Mutating a Minibinder for a LigA-Type Domain, Candidate by Candidate

The target is the extradiol ring-cleavage dioxygenase LigAB LigA subunit domain-containing protein from Chloroflexota.

Target sequence: MSVYAIHKLLWLSEEDSEFRARLQSDPEEAMKGFAFTAEEVQALRNGDVHTLHQWGVSNFLMRVMPMHGLFGMTNETYRERIGKESPRLQV

Starting minibinder, which serves as the first baseline: GLVLSKEQAEDISIGLHILMDILIYEPENKKKVNAVRRIVSFLKKKGIEDKIIQRLLSEMESILNAL

Co-folded model of the target and the binder:
């Protein structure tokens, strides 16, 4: 399991508009460029920010997911899922 | 200024985004915040020639000054 690869995907989705568009339109194909485990693919596919947070994924970087609608995320679903860990993380 | 390879710039930028978690979600942890302050100060002195890193260091400095 490599949290760094998840961080790189999130970083690219913010800083590389071509990668972001690919991730928005065909997330399964975009993820194939990374050596994710099946568990990591599942967590990303489902927008499971609760699990991603437990793995140590940066909450600052995870904000890009609802910001750009990645994996079907909205600000509301992000707050709902991340808030189970701490209300502080909803900001 | 200091010119970085593409790979070095990506790694540093990702690392700084991760350190932002301390400033946003753990601002009361004075030991960690002070470590971030020293890192930001050091990197600013290097004069890094990368727009993403420059922007992020400026944001982090603004947050640190407001704490």
């Amino acid at each position: 399991m490599s949290v760094y690869a998840i961080h790189k995907l999130l970083w690219l989705s913010e800083e590389d508009s071509e990668f972001r568009a690919r991730l928005q339109s065909d997330p399964e194909e975009a993820m194939k460029g990374f050596a994710f485990t099946a568990e990591e693919v599942q967590a990303l596919r489902n927008g499971d920010v609760h699990t991603l947070h437990q793995w140590g994924v940066s909450n600052f970087l995870m904000r890009v997911m609802p910001m750009h609608g990645l994996f079907g995320m909205t600000n509301e679903t992000y707050r709902e899922r991340i808030g189970k860990e701490s209300p502080r993380l909803q900001v | 200024g200091l010119v970085l390879s593409k790979e070095q710039a990506e790694d540093i930028s990702i690392g700084l985004h991760i350190l932002m978690d301390i400033l946003i979600y753990e601002p009361e942890n004075k030991k960690k915040v002070n470590a971030v302050r020293r890192i930001v100060s050091f990197l600013k002195k290097k004069g890094i020639e990368d727009k993403i890193i420059q922007r992020l260091l400026s944001e982090m400095e603004s947050i640190l000054n407001a704490l």

Every structure and every binding outcome below is computed by structure prediction; none has been measured.

1. Is the binder mutation D21E predicted to improve on the baseline? No, the model calls it a step backward, so the baseline stays as it is. D21 sits in the binder's helix 1, where its side chain hydrogen-bonds to the target's S58 and to the backbone of the target's N59 and F60. With E21 the prediction settles on no reliable placement, so the new contacts can't be read. Glutamate keeps the negative charge but is longer, and a likely reason is that the extra length doesn't suit this close-fitting spot.

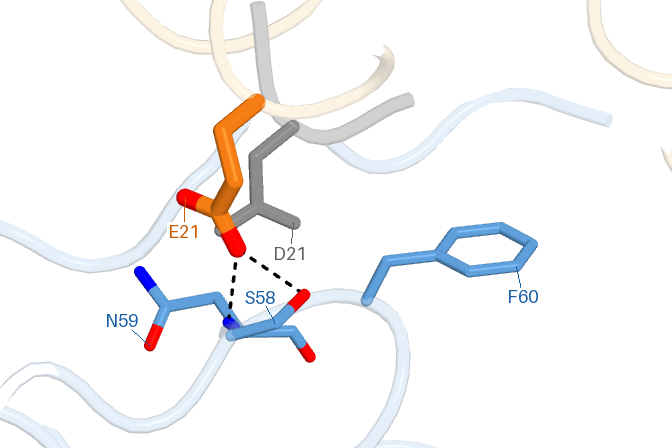
Close-up of D21E, with the old side chain in gray, the new one in orange and the target's S58, N59 and F60 in blue. These views use one predicted model apiece and draw its polar contacts as dashes; the text counts only contacts that most of the models share.

2. True or false: mutating the binder at D11E and E28K together strengthens predicted binding to the target. False; predicted binding is essentially unchanged, and the baseline isn't replaced. D11, in helix 1, hydrogen-bonds to the target's Y4, while E11 makes only marginal contact with it. E28, in the loop after helix 1, forms a salt bridge with the target's R88. K28 has no lasting contact, as expected when a positive charge faces another positive charge. Both contacts fade at little predicted cost, though the pairing can't show whether one mutation offsets the other.

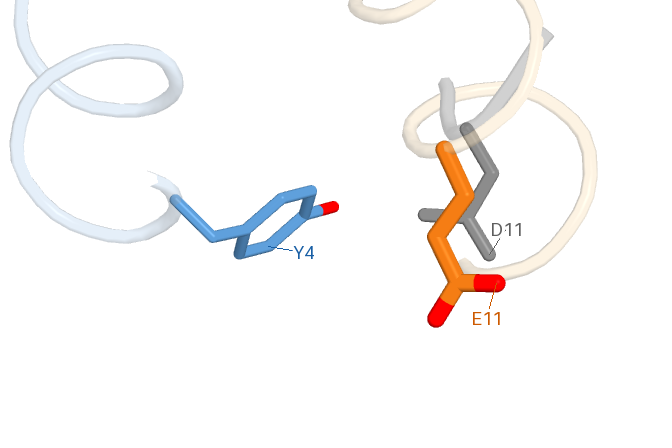
Close-up of D11E, with the target's Y4.

3. Do E10N and I18T, made together in the binder, weaken its predicted interaction with the target? Yes, the model expects a weaker interaction, and the baseline is kept. Both residues are in helix 1. E10 forms a salt bridge with the target's K8 and rests against its W11; I18 packs against the target's H7. Neither replacement is placed with confidence. Asparagine has no charge to offer K8, and threonine is more polar than isoleucine, so either could plausibly hurt. The candidate doesn't say which one does.

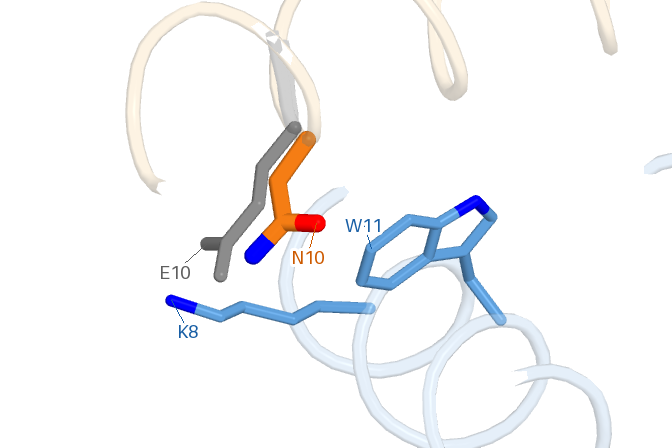
Close-up of E10N, laid onto the earlier design's pose, with the target's K8 and W11.

4. How about D21N in the binder: is this candidate predicted to beat the baseline? No, it is predicted to be worse, and the baseline carries on. The position is the one tried in D21E, where aspartate bonds to the target's S58 and to the backbone of N59 and F60. Asparagine is nearly the same size as aspartate but uncharged, and the model can't place it reliably. Since size hardly changes, the lost negative charge is the likelier cause.

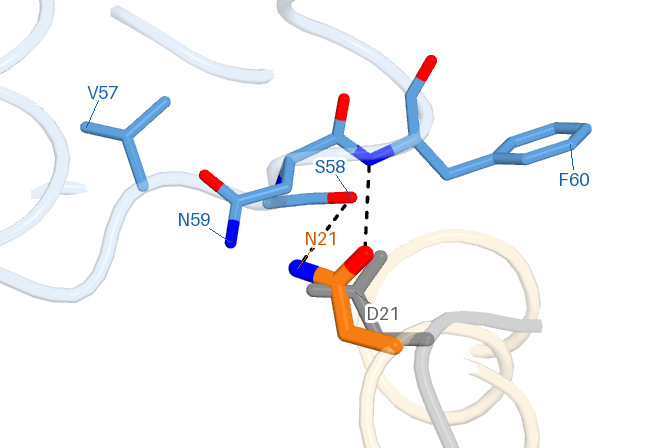
Close-up of D21N, with the target's V57, S58, N59 and F60.

5. True or false: the paired binder mutations D21H and Y25L strengthen predicted binding. False; predicted binding gets weaker, and the baseline stands. D21 makes the hydrogen bonds already described. Y25, one helical turn further along helix 1, packs against the target's N59, F60 and L89. Neither new side chain has a dependable placement. Histidine lacks aspartate's negative charge, and leucine lacks tyrosine's aromatic ring, so both swaps may contribute, but their shares can't be separated.

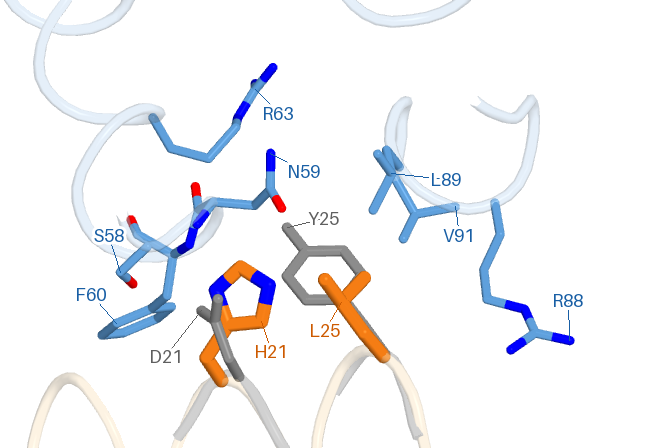
Close-up of D21H and Y25L, laid onto the earlier design's pose, with target residues including S58, N59, F60, R88 and L89.

6. Does M20L in the binder weaken the predicted interaction with the target? Yes, the computed interaction is weaker, so the baseline keeps its methionine. M20 lies in helix 1 and packs against the target's F60. Leucine is also greasy, yet its placement is uncertain. Because hydrophobic character is retained, the difference probably lies in shape: methionine is longer and more flexible, which may suit the flat ring of F60 better.

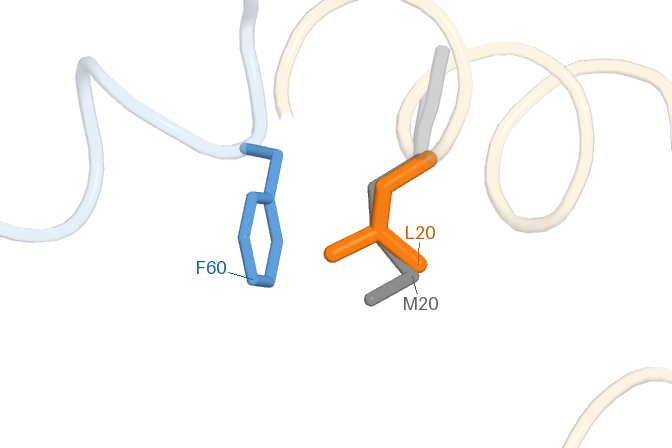
Close-up of M20L, laid onto the earlier design's pose, with the target's F60.

7. Is the H17Y candidate predicted to be an improvement on the baseline? Yes, a large one, and Y17 is carried forward in a new baseline. H17, in the middle of helix 1, packs against the target's W11, F60 and L61. Y17 keeps all of those neighbors, also packs against the target's E14 and E15, and hydrogen-bonds to E15. Tyrosine plausibly suits this place because it joins a large aromatic ring, at home beside W11 and F60, to a hydroxyl group that can bond with an acidic residue.

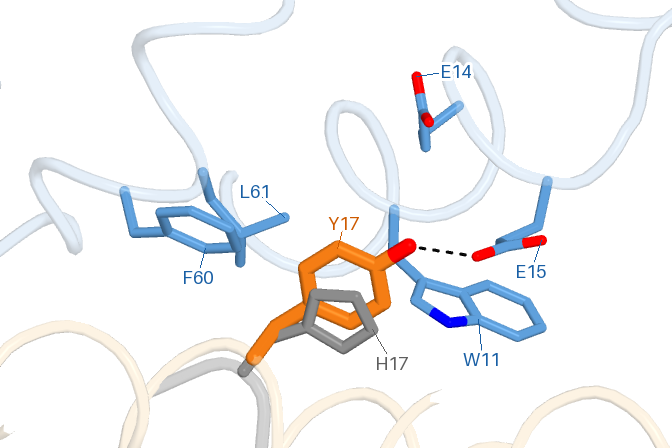
Close-up of H17Y, with the target's W11, E14, E15, F60 and L61.

8. True or false: S13K and I52P, introduced together in the binder, strengthen predicted binding. False; predicted binding becomes far weaker, and the baseline is unchanged. S13, in helix 1, hydrogen-bonds to the target's W11 and packs against it. I52, in helix 3, packs against the target's E15. Neither K13 nor P52 can be placed with confidence. Lysine is much bulkier than serine, and proline tends to disrupt helices, so each is a reasonable suspect, but the pair leaves the blame undivided.

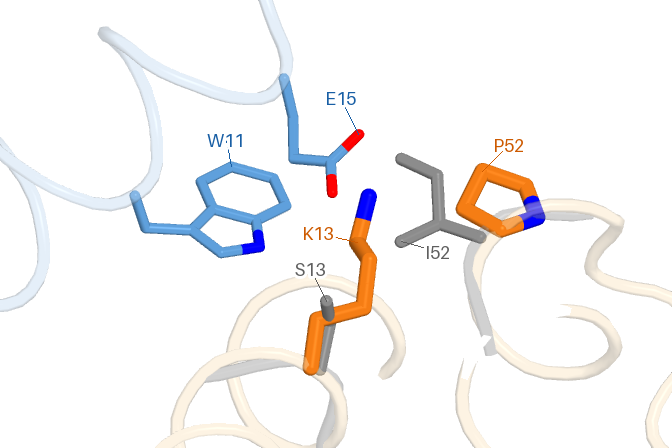
Close-up of S13K and I52P, laid onto the earlier design's pose, with the target's W11 and E15.

9. Do the binder mutations I14L and P27Q weaken the predicted interaction? Yes, and severely by the model's estimate, so neither is kept. I14, in helix 1, packs against the target's Y4, K8 and W11. L14 still meets Y4 and now touches H7, but it loses K8 and W11. Elsewhere in the binder, I24 no longer packs against the target's F60. In the loop, residue 27 has only slight contact with the target's R88 before and after. That points toward I14L, whose differently branched side chain may fit less well, without proving it.

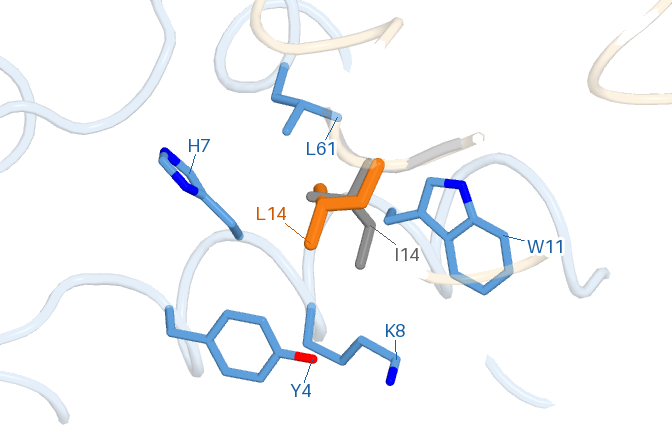
Close-up of I14L, with target residues including Y4, H7, K8 and W11.

10. Would the candidate carrying I18M and P27L in the binder be predicted to surpass the baseline? No, it is predicted to fall far behind, and the baseline remains. I18, in helix 1, packs against the target's H7, while P27, in the loop, has only a slight contact with the target's R88. Neither M18 nor L27 has a trustworthy placement. Methionine is longer and floppier than isoleucine, which may spoil a compact fit, but P27L could also share the cost.

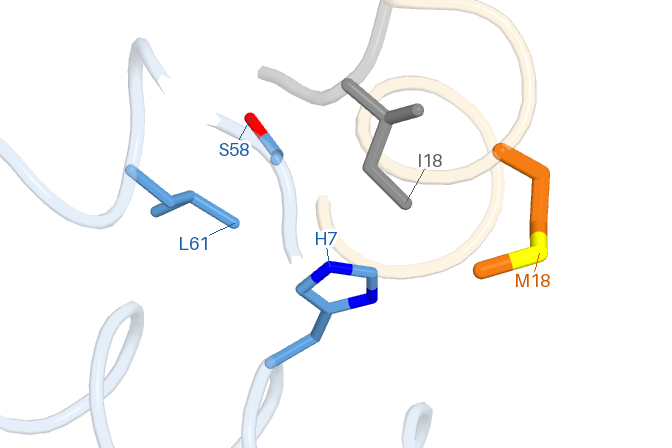
Close-up of I18M, laid onto the earlier design's pose, with the target's H7, S58 and L61.

11. True or false: I18L together with R55H in the binder strengthens predicted binding. False; the prediction is for much weaker binding, and the baseline holds. L18 still packs against the target's H7. R55, in helix 3, forms a salt bridge with the target's E15, and H55 has no lasting contact in its place. The binder's Y17 also stops packing against E15. The visible losses gather around E15, so losing arginine's firm positive charge is a plausible cause, though I18L can't be cleared.

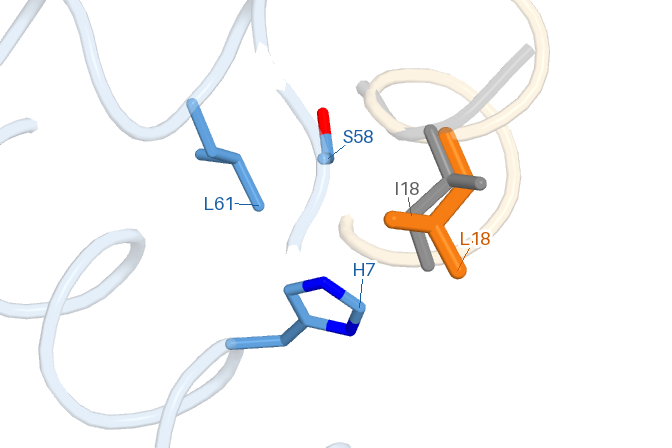
Close-up of I18L, with the target's H7, S58 and L61.

12. Do I22P and S41N in the binder weaken its predicted interaction with the target? No, the interaction is predicted to tighten, and both mutations enter the new baseline. I22 is in helix 1 and S41 in helix 2, and neither position has a lasting target contact before or after. The one recorded gain is that the binder's D21 now also packs against the target's N59. Proline inside a helix is usually a risk, and the contacts don't really explain this result.

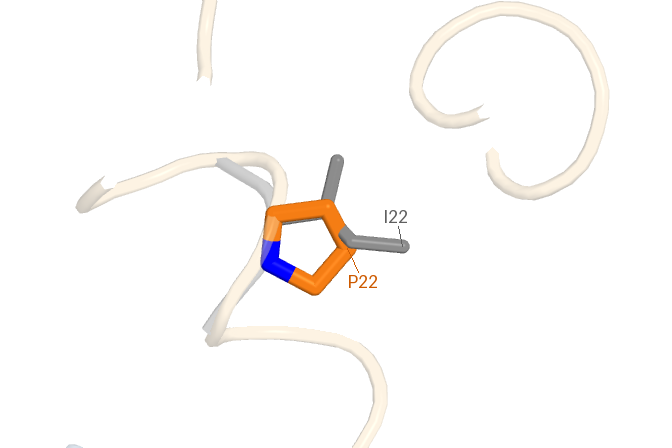
Close-up of I22P, with no target residue close enough to be drawn.

13. Is the binder mutation L56R predicted to be an improvement on the baseline? No, the two are predicted to be roughly equal, so L56 stays. L56, in helix 3, has no lasting contact with the target. R56 reaches the target's F60 and packs against it, but the binder's I24 loses its own packing on that same residue. The likely reading is an exchange: one contact with F60 replaces another, with no net gain.

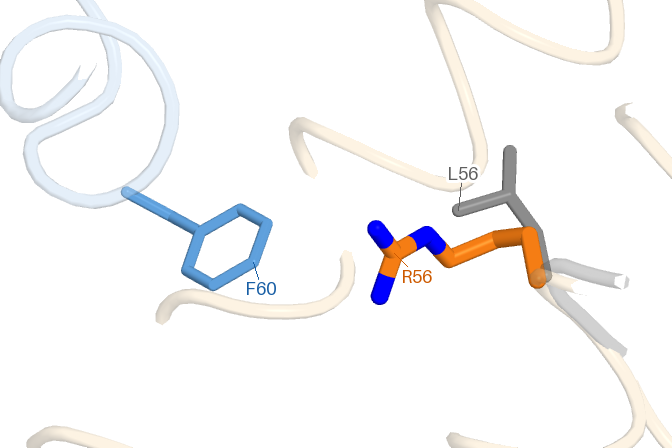
Close-up of L56R, with the target's F60.

14. True or false: S5P and K45R, made together in the binder, strengthen predicted binding. True, binding is predicted to improve, and both mutations join the baseline. S5 lies in the loop before helix 1 and K45 in helix 2; neither touches the target steadily, and nor do their replacements. Elsewhere, the binder's I18 gains packing against the target's S58. K45R keeps its positive charge, and proline can stiffen a loop, but the contacts don't show how either mutation helps.

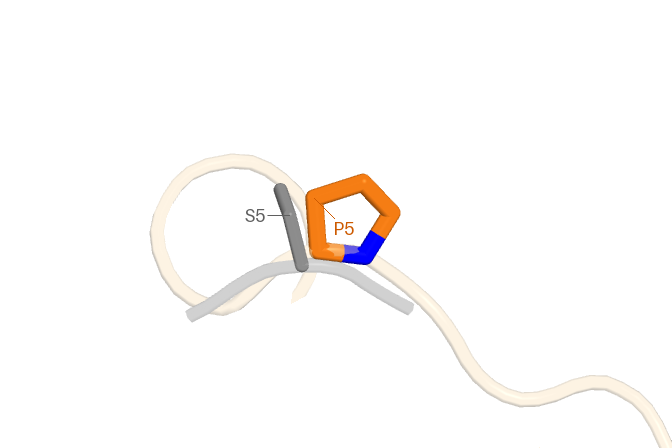
Close-up of S5P, with no target residue close enough to be drawn.

15. Does I14N in the binder weaken the predicted interaction with the target? Yes, the model predicts a much weaker interaction, and the baseline keeps I14. This helix 1 residue packs against the target's Y4, K8 and W11, and N14 can't be placed there reliably. The mutation stands alone, so the predicted loss belongs to it. Asparagine is polar, and it probably makes a poor substitute for a greasy side chain beside W11.

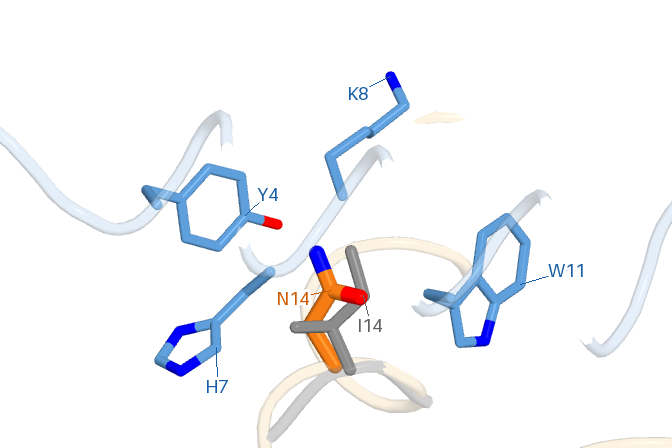
Close-up of I14N, laid onto the earlier design's pose, with the target's Y4, H7, K8 and W11.

16. Is the D21F candidate predicted to outdo the baseline? No, it is predicted to be far worse, and D21 remains. In the baseline this helix 1 aspartate hydrogen-bonds to the target's S58 and to the backbone of N59 and F60, and packs against S58 and N59. F21 has no dependable placement. Phenylalanine is large and has neither a charge nor a hydrogen-bonding group in its side chain, so it most likely can't replace what aspartate does.

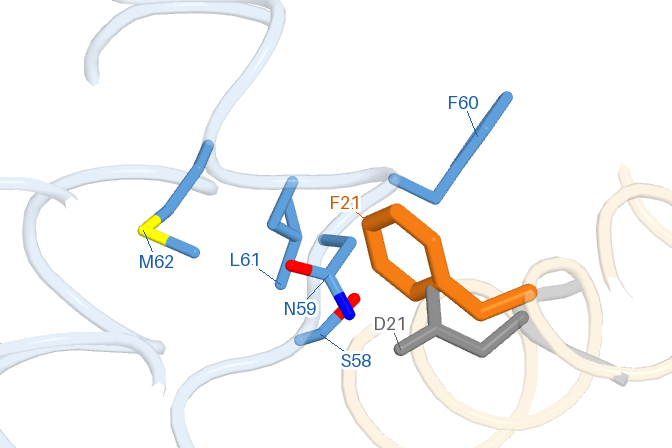
Close-up of D21F, laid onto the earlier design's pose, with target residues including S58, N59 and F60.

17. True or false: Y17L and E28M together in the binder strengthen predicted binding. False; binding is predicted to weaken, and neither mutation is adopted. L17 still packs against the target's W11, F60 and L61, but it loses E14 and E15, including the hydrogen bond to E15. M28 gives up the salt bridge with the target's R88. Other binder contacts go too: S13's hydrogen bond to W11, Y25's packing on R88 and I52's packing on E15. Leucine has no hydroxyl to bond with E15, a likely part of the loss, but the mutations aren't separated.

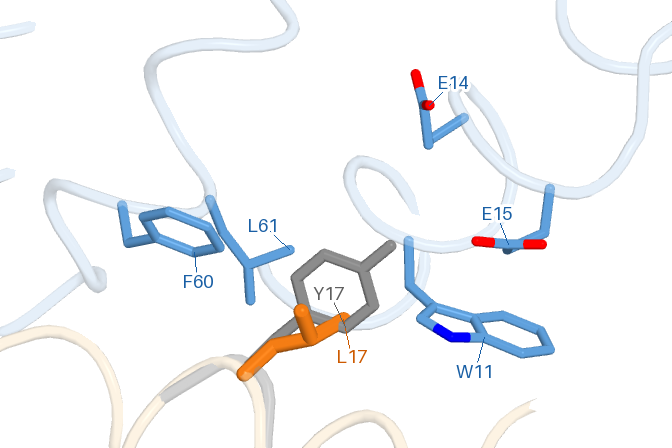
Close-up of Y17L, with the target's W11, E14, E15, F60 and L61.

The overall best is therefore the baseline formed by S5P and K45R on top of H17Y, I22P and S41N, and it is predicted to bind far better than the starting minibinder.

Final sequence: GLVLPKEQAEDISIGLYILMDPLIYEPENKKKVNAVRRIVNFLKRKGIEDKIIQRLLSEMESILNAL

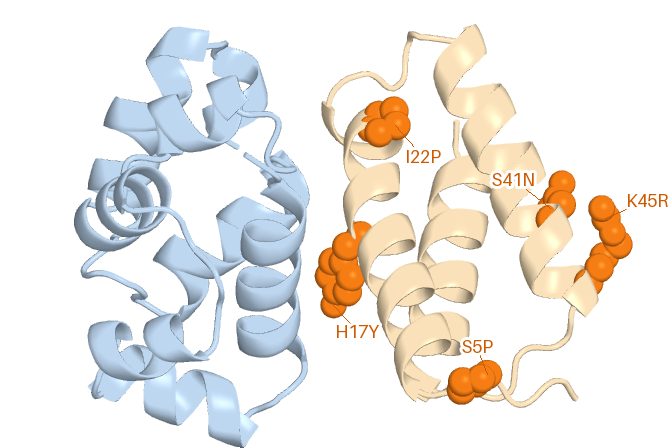
The whole final complex, with the target in pale blue, the binder in pale orange and the side chains that differ from the start as orange spheres.

What does this target want from a binder? The predictions favor a first helix that carries most of the interface. Position 21 is the strictest: aspartate is preferred, and glutamate, asparagine and phenylalanine each do worse alone, so a short, negatively charged side chain looks best beside the target's S58, N59 and F60. Position 17 favors tyrosine, which combines ring packing on W11 and F60 with a hydrogen bond to E15; histidine is predicted to be much weaker, and leucine also fares worse, though alongside E28M.

Position 14 wants a greasy side chain near Y4, K8 and W11. Isoleucine is favored, polar asparagine is best avoided, and leucine is doubtful because it was tried only with P27Q. Position 20 favors methionine over leucine against F60. At position 18, isoleucine outlasts threonine, methionine and leucine, but each came with another mutation, so that preference is tentative. The same caution covers E10, S13, Y25, I52 and R55: their contacts look worth keeping, but no mutation there was tested alone.

The salt bridge from E28 to the target's R88 may be less essential, since a candidate without it is predicted to be about equal. Finally, mutations away from the contact surface can matter, as the paired changes at positions 22 and 41, and at 5 and 45, suggest. The contacts give no clear reason for those gains, so they're better treated as observations than as rules.